# Fitting a minibinder to thioredoxin-dependent peroxiredoxin

The binder covers a patch of thioredoxin-dependent peroxiredoxin formed mainly by two strands and their connecting loop, where lysines lie among nonpolar side chains and exposed backbone.

Target sequence: MSNDSSRPSPGERAPDFRLPDKDGTQTSLSDYRGKWIVLYFYPKDNTSACTMEALDFTARIRELTRMGAVVLGISPDSPESHCRFSDKHSLDLTLLSDAQREVARLYGAWGKKTMYGKEVAGILRSTFLIDPNGNIGHVWRKVKVPGHVEEVILKLGELR

Starting minibinder, 89 residues: GLKDAKEAIQHKAKTGMTVYVYKNKDGIVSLSFFDKDGNEELELFVLNKDLEAEDITAQIVKDIYKEDGDEEEGEKLEFEKFELVPVPQ

Modelled complex:
């Protein structure tokens, strides 16, 4: 059992997972070997920041594809919620459901602390660049959405 | 999330931030932070069993925001009022 406080870092192997997409199809990180993966964690569908982030990635998806990358977004929302979110905003990226927040914890995209005897926890907006061999190339934690997707594209260009 | 709650304790700050404290559908006390423009920026969960939303005071809300939001903005937070409100359906 891992109770390790260390978080996945550049140079380490990205933890694998298996999560359903909006259609219920199970998707694994290892399905994308041979490609770069932009893996991002966000707290909740349809909030302003999460919508901006998804739209920003969608707007640049053709460029990311030309660079050999796929974009995977992970939140605790259900496949049905992701379907509605994607349809409402015409998103062009893969959204995966982490209902128990297990993958968020595995990637350290889950913050937990104790204040006044109260255990406070939540999803930390985070983005990982994972190389074609499954190793982490770069990590952003506590992401602020404005300008973030451009920063991801620049970093991907540096690492390819 | 907040939309699944029937009521919440609302904290309004002089800066325009609004924070809702409520029990989610799983019975877990949750906090939703909205910026001055009404955008949700942060959602957090208080994992202790048997808590009620009323157990999360304005000072605790402020201190949580200092740790998980913007520390500098959090230092300036002064909540003007605290009230139980219905959540719009």
């Amino acid at each position: 059992m891992s109770n390790d406080s260390s978080r996945p870092s550049p140079g380490e192997r990205a933890p694998d997972f298996r999560l359903p997409d909006k259609d219920g199809t199970q998707t694994s990180l290892s399905d994308y070997r041979g490609k770069w993966i932009v893996l991002y964690f966000y707290p909740k569908d349809n909030t302003s920041a999460c919508t901006m982030e998804a739209l920003d990635f969608t707007a640049r998806i053709r460029e990311l594809t030309r660079m050999g990358a796929v974009v995977l977004g992970i939140s605790p929302d259900s496949p049905e919620s992701h379907c509605r979110f994607s349809d409402k905003h015409s998103l062009d990226l893969t959204l995966l459901s982490d209902a128990q927040r297990e993958v968020a914890r595995l990637y350290g995209a889950w913050g937990k602390k104790t204040m006044y005897g109260k255990e406070v926890a939540g999803i930390l907006r985070s983005t990982f660049l994972i190389d074609p061999n499954g190793n982490i190339g770069h990590v952003w934690r506590k992401v602020k959405v404005p300008g973030h997707v451009e920063e991801v594209i620049l970093k991907l260009g540096e690492l390819r | 999330g907040l939309k699944d709650a029937k009521e919440a304790i609302q904290h309004k700050a002089k800066t325009g931030m609004t924070v809702y404290v409520y029990k989610n559908k799983d019975g877990i006390v949750s906090l939703s932070f909205f910026d001055k423009d009404g955008n949700e920026e942060l959602e957090l969960f208080v994992l202790n069993k048997d808590l009620e939303a009323e157990d999360i005071t304005a000072q605790i809300v402020k201190d949580i925001y200092k740790e998980d939001g913007d520390e500098e903005e959090g230092e300036k937070l002064e909540f003007e009022k605290f009230e139980l409100v219905p959540v719009p359906q």

Nothing here is measured in a laboratory: every structure and every effect is a computed prediction. Each round makes one replacement in the best binder so far, called the parent, and is judged against it.

## 1. L47Y

The binder's loop residue Leu47 rests against the target's Glu119 and Ala121, sharing a backbone hydrogen bond with Glu119. Would binding be better or worse after L47Y?

Far worse, by prediction. No reliable complex emerges, possibly because the larger ring disturbs the backbone pairing.

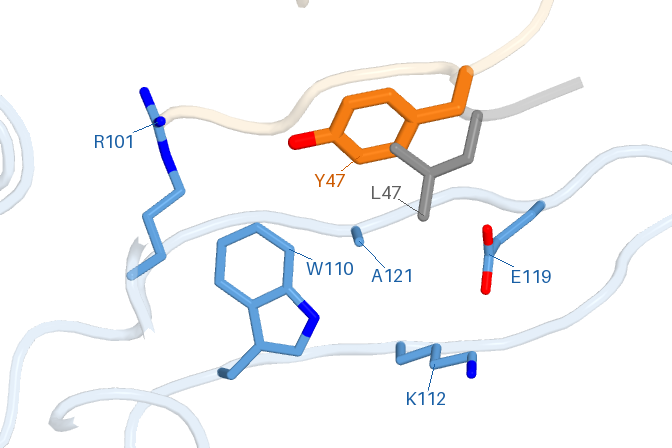
L47Y, with the old side chain gray, the new one orange, and target Arg101, Trp110, Lys112, Glu119 and Ala121 blue. Here and below, any dashes link polar atoms that lie close in one sampled model; the text counts only contacts that most of the models share.

## 2. L51Y

Leu51, in a binder loop, only grazes the target's Lys118. True or false: L51Y would boost affinity?

False; predicted affinity drops sharply. The binder's placement becomes uncertain, and so faint an original contact hardly explains why.

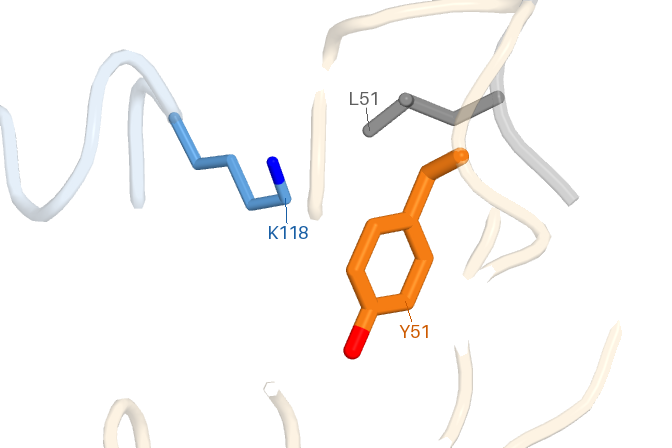
L51Y laid onto the parent's pose, near target Lys118.

## 3. N48R

The binder's loop residue Asn48 hydrogen-bonds to the target backbone at Gly117 and Glu119 and leans on Lys118. What verdict describes the expected effect of N48R on binding?

Decline, and a steep one. The variant has no dependable pose. Arginine is probably too long for those bonds, and its charge may repel the lysine.

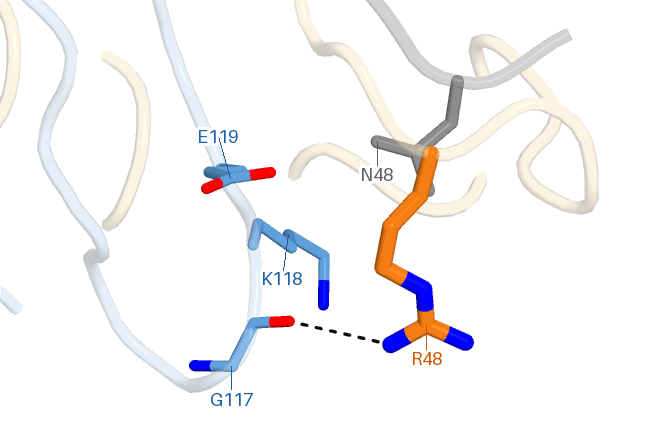
N48R beside target Gly117, Lys118 and Glu119.

## 4. N48S

The parent still has Asn48 bridging the target's Gly117 and Glu119. Is N48S favourable or unfavourable for binding?

Unfavourable, the prediction says, and the docking is again uncertain. With both longer and shorter polar residues losing ground, asparagine's particular reach and amide group seem to matter.

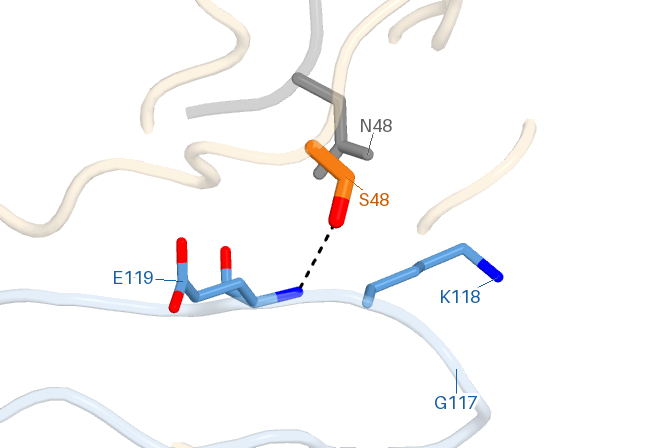
N48S beside target Gly117, Lys118 and Glu119.

## 5. I64F

Ile64, in the binder's first helix, makes a nonpolar contact with the target's Val120. Is I64F an upgrade?

No, a large predicted downgrade, with no trustworthy arrangement of the chains. Phenylalanine is also hydrophobic, so size or shape is the likelier problem.

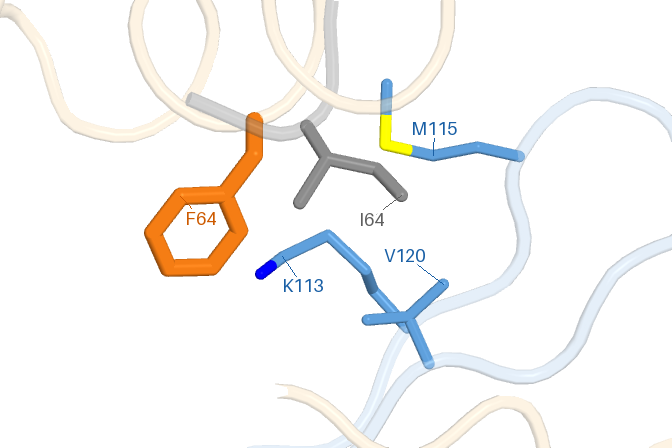
I64F laid onto the parent's pose, with target Lys113, Met115 and Val120.

## 6. I60L

Ile60, on the same binder helix, lies against the target's Tyr116 and Lys118. Good or bad for binding: I60L?

Good, as modelled, and this variant becomes the parent. Leucine keeps both partners, while binder Ile56 eases away from Lys118. Moving the side chain's branch point may suit the helix better.

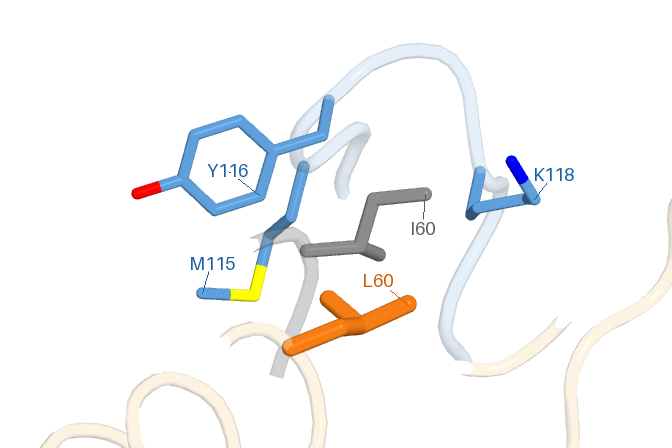
I60L among target Met115, Tyr116 and Lys118.

## 7. I56Q

The binder's loop residue Ile56 now just brushes the target's Lys118. Would the binder hold better or worse after I56Q?

Much worse, according to the model, which cannot place it with confidence. The target contact explains little; perhaps isoleucine supports the binder's own fold.

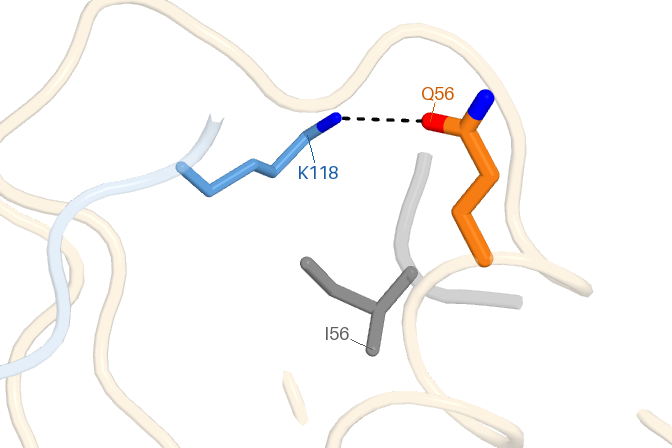
I56Q near target Lys118.

## 8. L51P

In this parent, the loop residue Leu51 sits against the target's Lys118. True or false: L51P would raise affinity?

False; computed affinity falls a long way, leaving no convincing pose. Proline restricts the backbone and may bend the loop out of shape.

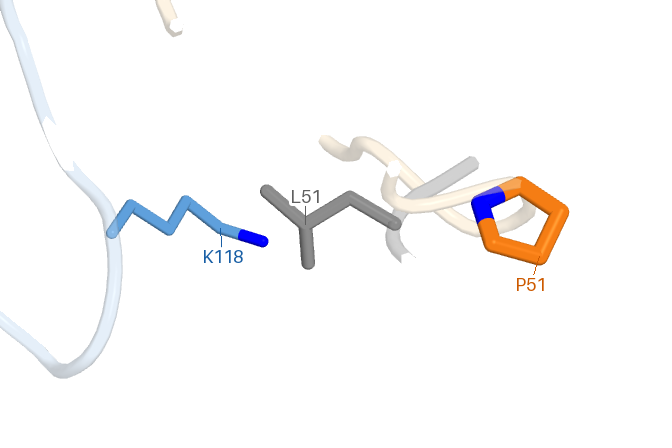
L51P near target Lys118.

## 9. E40S

Glu40, in another binder loop, touches the target's Lys44 and forms a salt bridge with it. What is the predicted binding consequence of E40S?

Decline. Serine only skims the target's Thr47 and Ser48, and losing the charge pair is the probable cost.

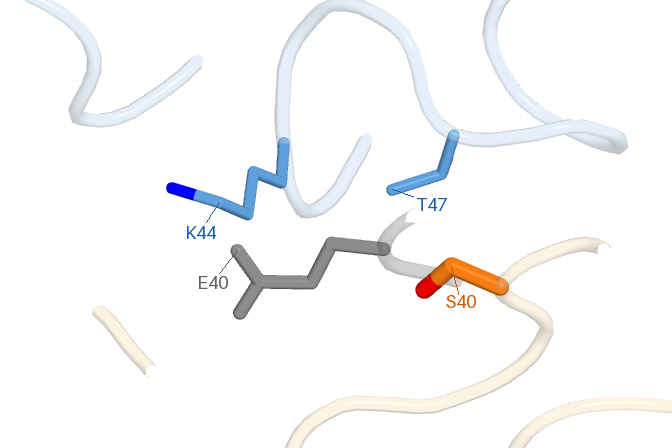
E40S with target Lys44 and Thr47.

## 10. I64F

The binder's helical Ile64 still meets the target's Val120, now with Leu60 one turn away. Is I64F favourable or unfavourable in this setting?

Strongly unfavourable for predicted binding. The ring reaches the target's Met115, Lys118 and Val120. However, binder Leu60 loses Lys118, and binder Glu67 shifts from Lys113 to Met115. The added bulk appears to displace its neighbours.

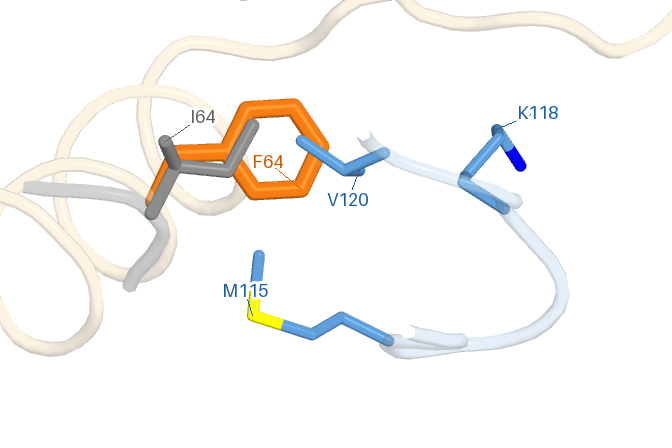
I64F with target Met115, Lys118 and Val120, the parent laid onto the new pose.

## 11. L60E

The binder's helical Leu60 contacts the target's Tyr116 and Lys118. Is L60E an upgrade?

Yes, a predicted upgrade, and it is carried forward. Glutamate keeps both contacts and adds a salt bridge to Lys118, a plausible source of the gain. Elsewhere, binder Glu41 pairs with the target's Lys144, and binder Ile56 returns to Lys118.

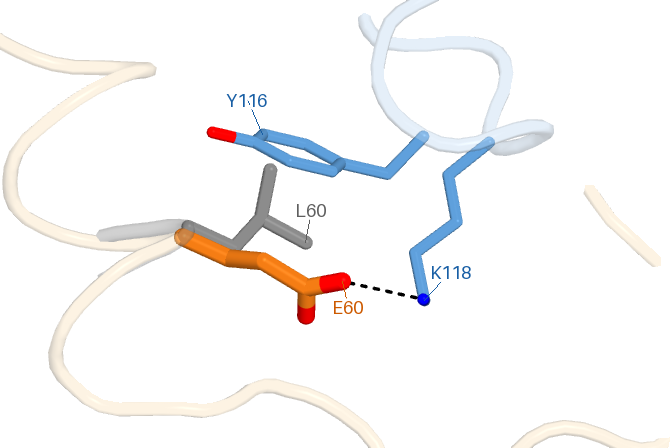
L60E with target Tyr116 and Lys118, the earlier binder laid onto the new pose.

## 12. L51V

The binder's loop residue Leu51 still adjoins the target's Lys118. Is L51V good or bad for binding?

Good, by computation, so Val51 joins Glu60 in the parent. Valine touches the same lysine, so contacts leave the gain unexplained. A compact side chain may simply fit the loop more easily.

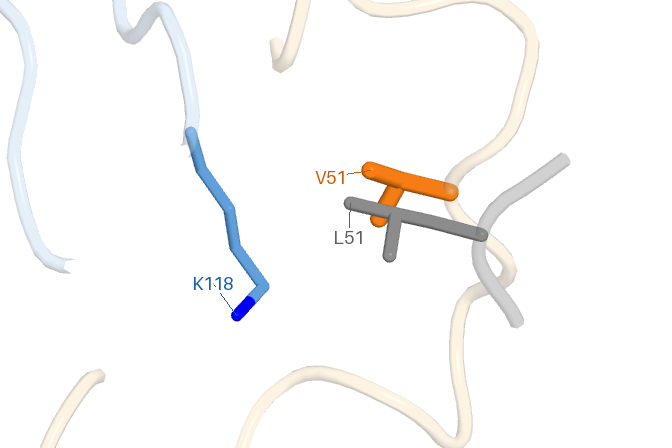
L51V near target Lys118.

## 13. D63I

Asp63, in the binder's first helix, lies against the target's Tyr116 and hydrogen-bonds to it. Would binding be better or worse after D63I?

Far worse, in the prediction, with no settled pose. Isoleucine's side chain cannot form that hydrogen bond, which may help position the helix.

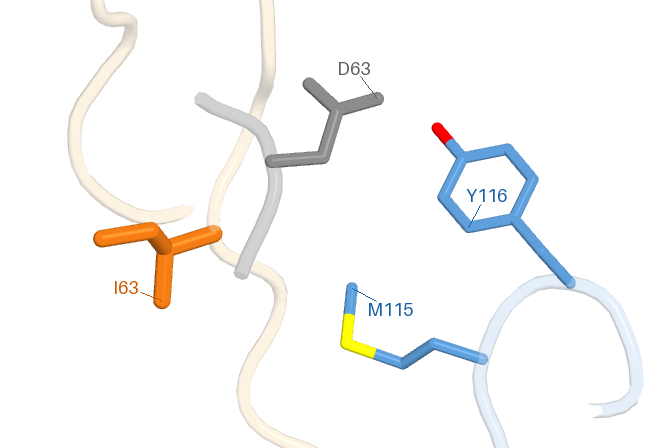
D63I laid onto the parent's pose, with target Met115 and Tyr116.

## 14. L44N

Leu44, on the binder's fourth strand, presses against the target's Val120. True or false: L44N would boost affinity?

False; expected affinity goes down markedly. Asparagine still meets Val120, but a polar amide is probably a poor partner for it. Binder Asn39, Asn48 and Glu67 also lose contacts with the target's Ser48, Gly117 and Lys113, respectively.

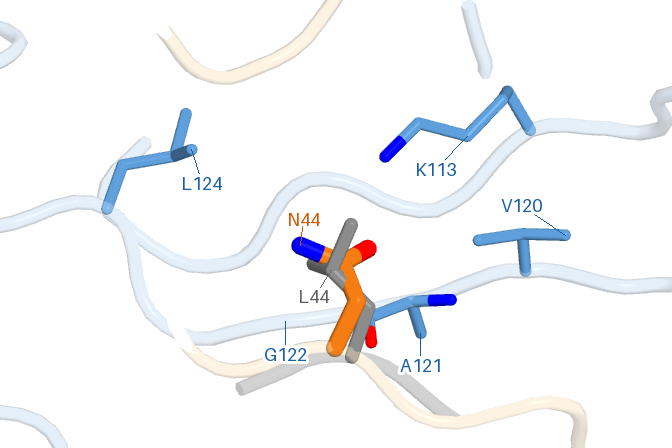
L44N among target Lys113, Val120, Ala121, Gly122 and Leu124.

## 15. E67A

The binder's helical Glu67 touches the target's Lys113 and Met115, and its backbone hydrogen-bonds to Lys142. Which word sums up the modelled effect of E67A on binding?

Decline. Alanine preserves those contacts, so they offer no explanation. Losing negative charge near the lysines is one possibility.

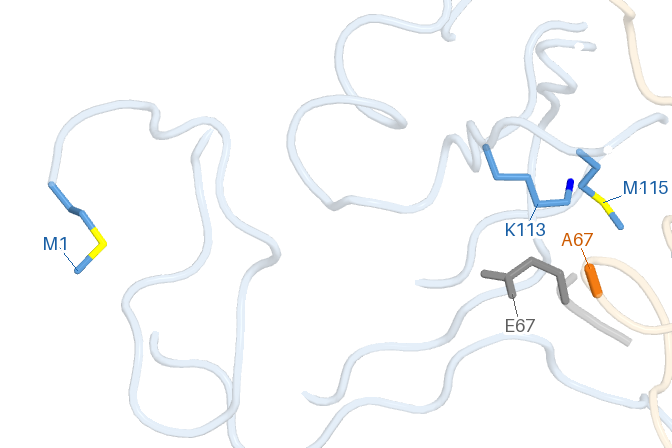
E67A with target Met1, Lys113 and Met115.

## 16. E60M

The binder's helical Glu60 rests on the target's Tyr116 and forms a salt bridge with Lys118. Is E60M favourable or unfavourable for binding?

Very unfavourable, as computed. Methionine touches both residues but cannot pair charges, the likely reason. Binder Asn48 also loses its bond to the target's Gly117.

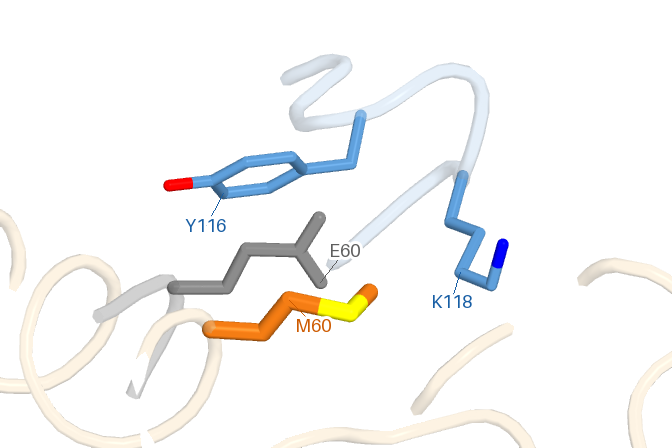
E60M beside target Tyr116 and Lys118.

## 17. E60S

The parent retains Glu60, engaged with the target's Tyr116 and Lys118. Is E60S an upgrade?

No, a major predicted downgrade. Serine keeps only the Tyr116 contact, apparently lacking both the reach and the charge for Lys118.

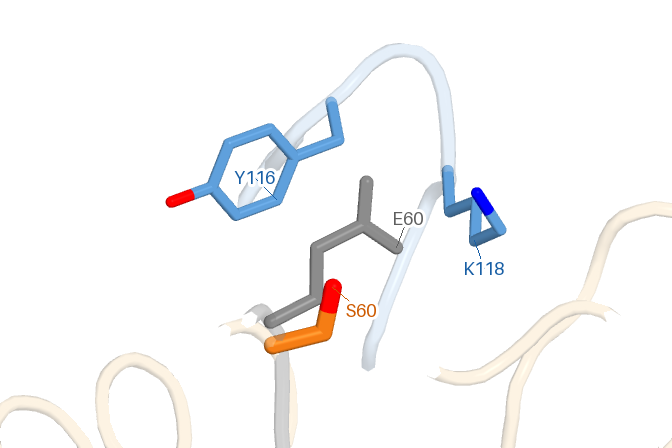
E60S beside target Tyr116 and Lys118.

## What this target wants

The best design comes from round 12. It differs from the start by L51V and I60E, the latter reached through leucine, and is predicted to bind far better, with a confidently modelled interface.

Final sequence: GLKDAKEAIQHKAKTGMTVYVYKNKDGIVSLSFFDKDGNEELELFVLNKDVEAEDITAQEVKDIYKEDGDEEEGEKLEFEKFELVPVPQ

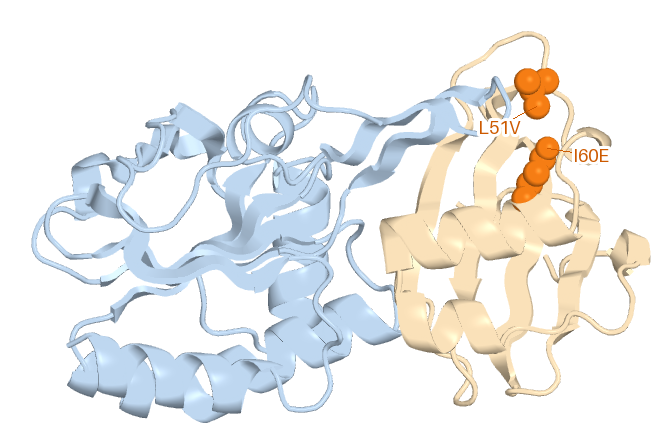
The final complex, with the target pale blue, the binder pale orange, and the changed side chains Val51 and Glu60 as orange spheres.

The predictions favour a binder that pairs its backbone, at Phe45 and Leu47, with the target's Ala121 and Glu119, while binder Asn48 adds side-chain hydrogen bonds to the target backbone. Over the target's Val120 they prefer medium-sized aliphatic residues, here Leu44 and Ile64.

Around the target's Tyr116 and Lys118, they favour a hydrogen-bonding aspartate at binder position 63, glutamate at 60, compact valine at 51 and nonpolar isoleucine at 56. Acidic residues generally suit this lysine-rich surface: binder Glu40 and Glu67 outperform their small neutral replacements, Asp68 pairs with the target's Lys113, and Glu41, Asp70 and Glu73 pair with its Lys144.

The predictions argue against aromatic rings at binder positions 47, 51 and 64, proline at 51, polar amides at 44 and 56, arginine or serine at 48, and giving up the acids at 60 and 63.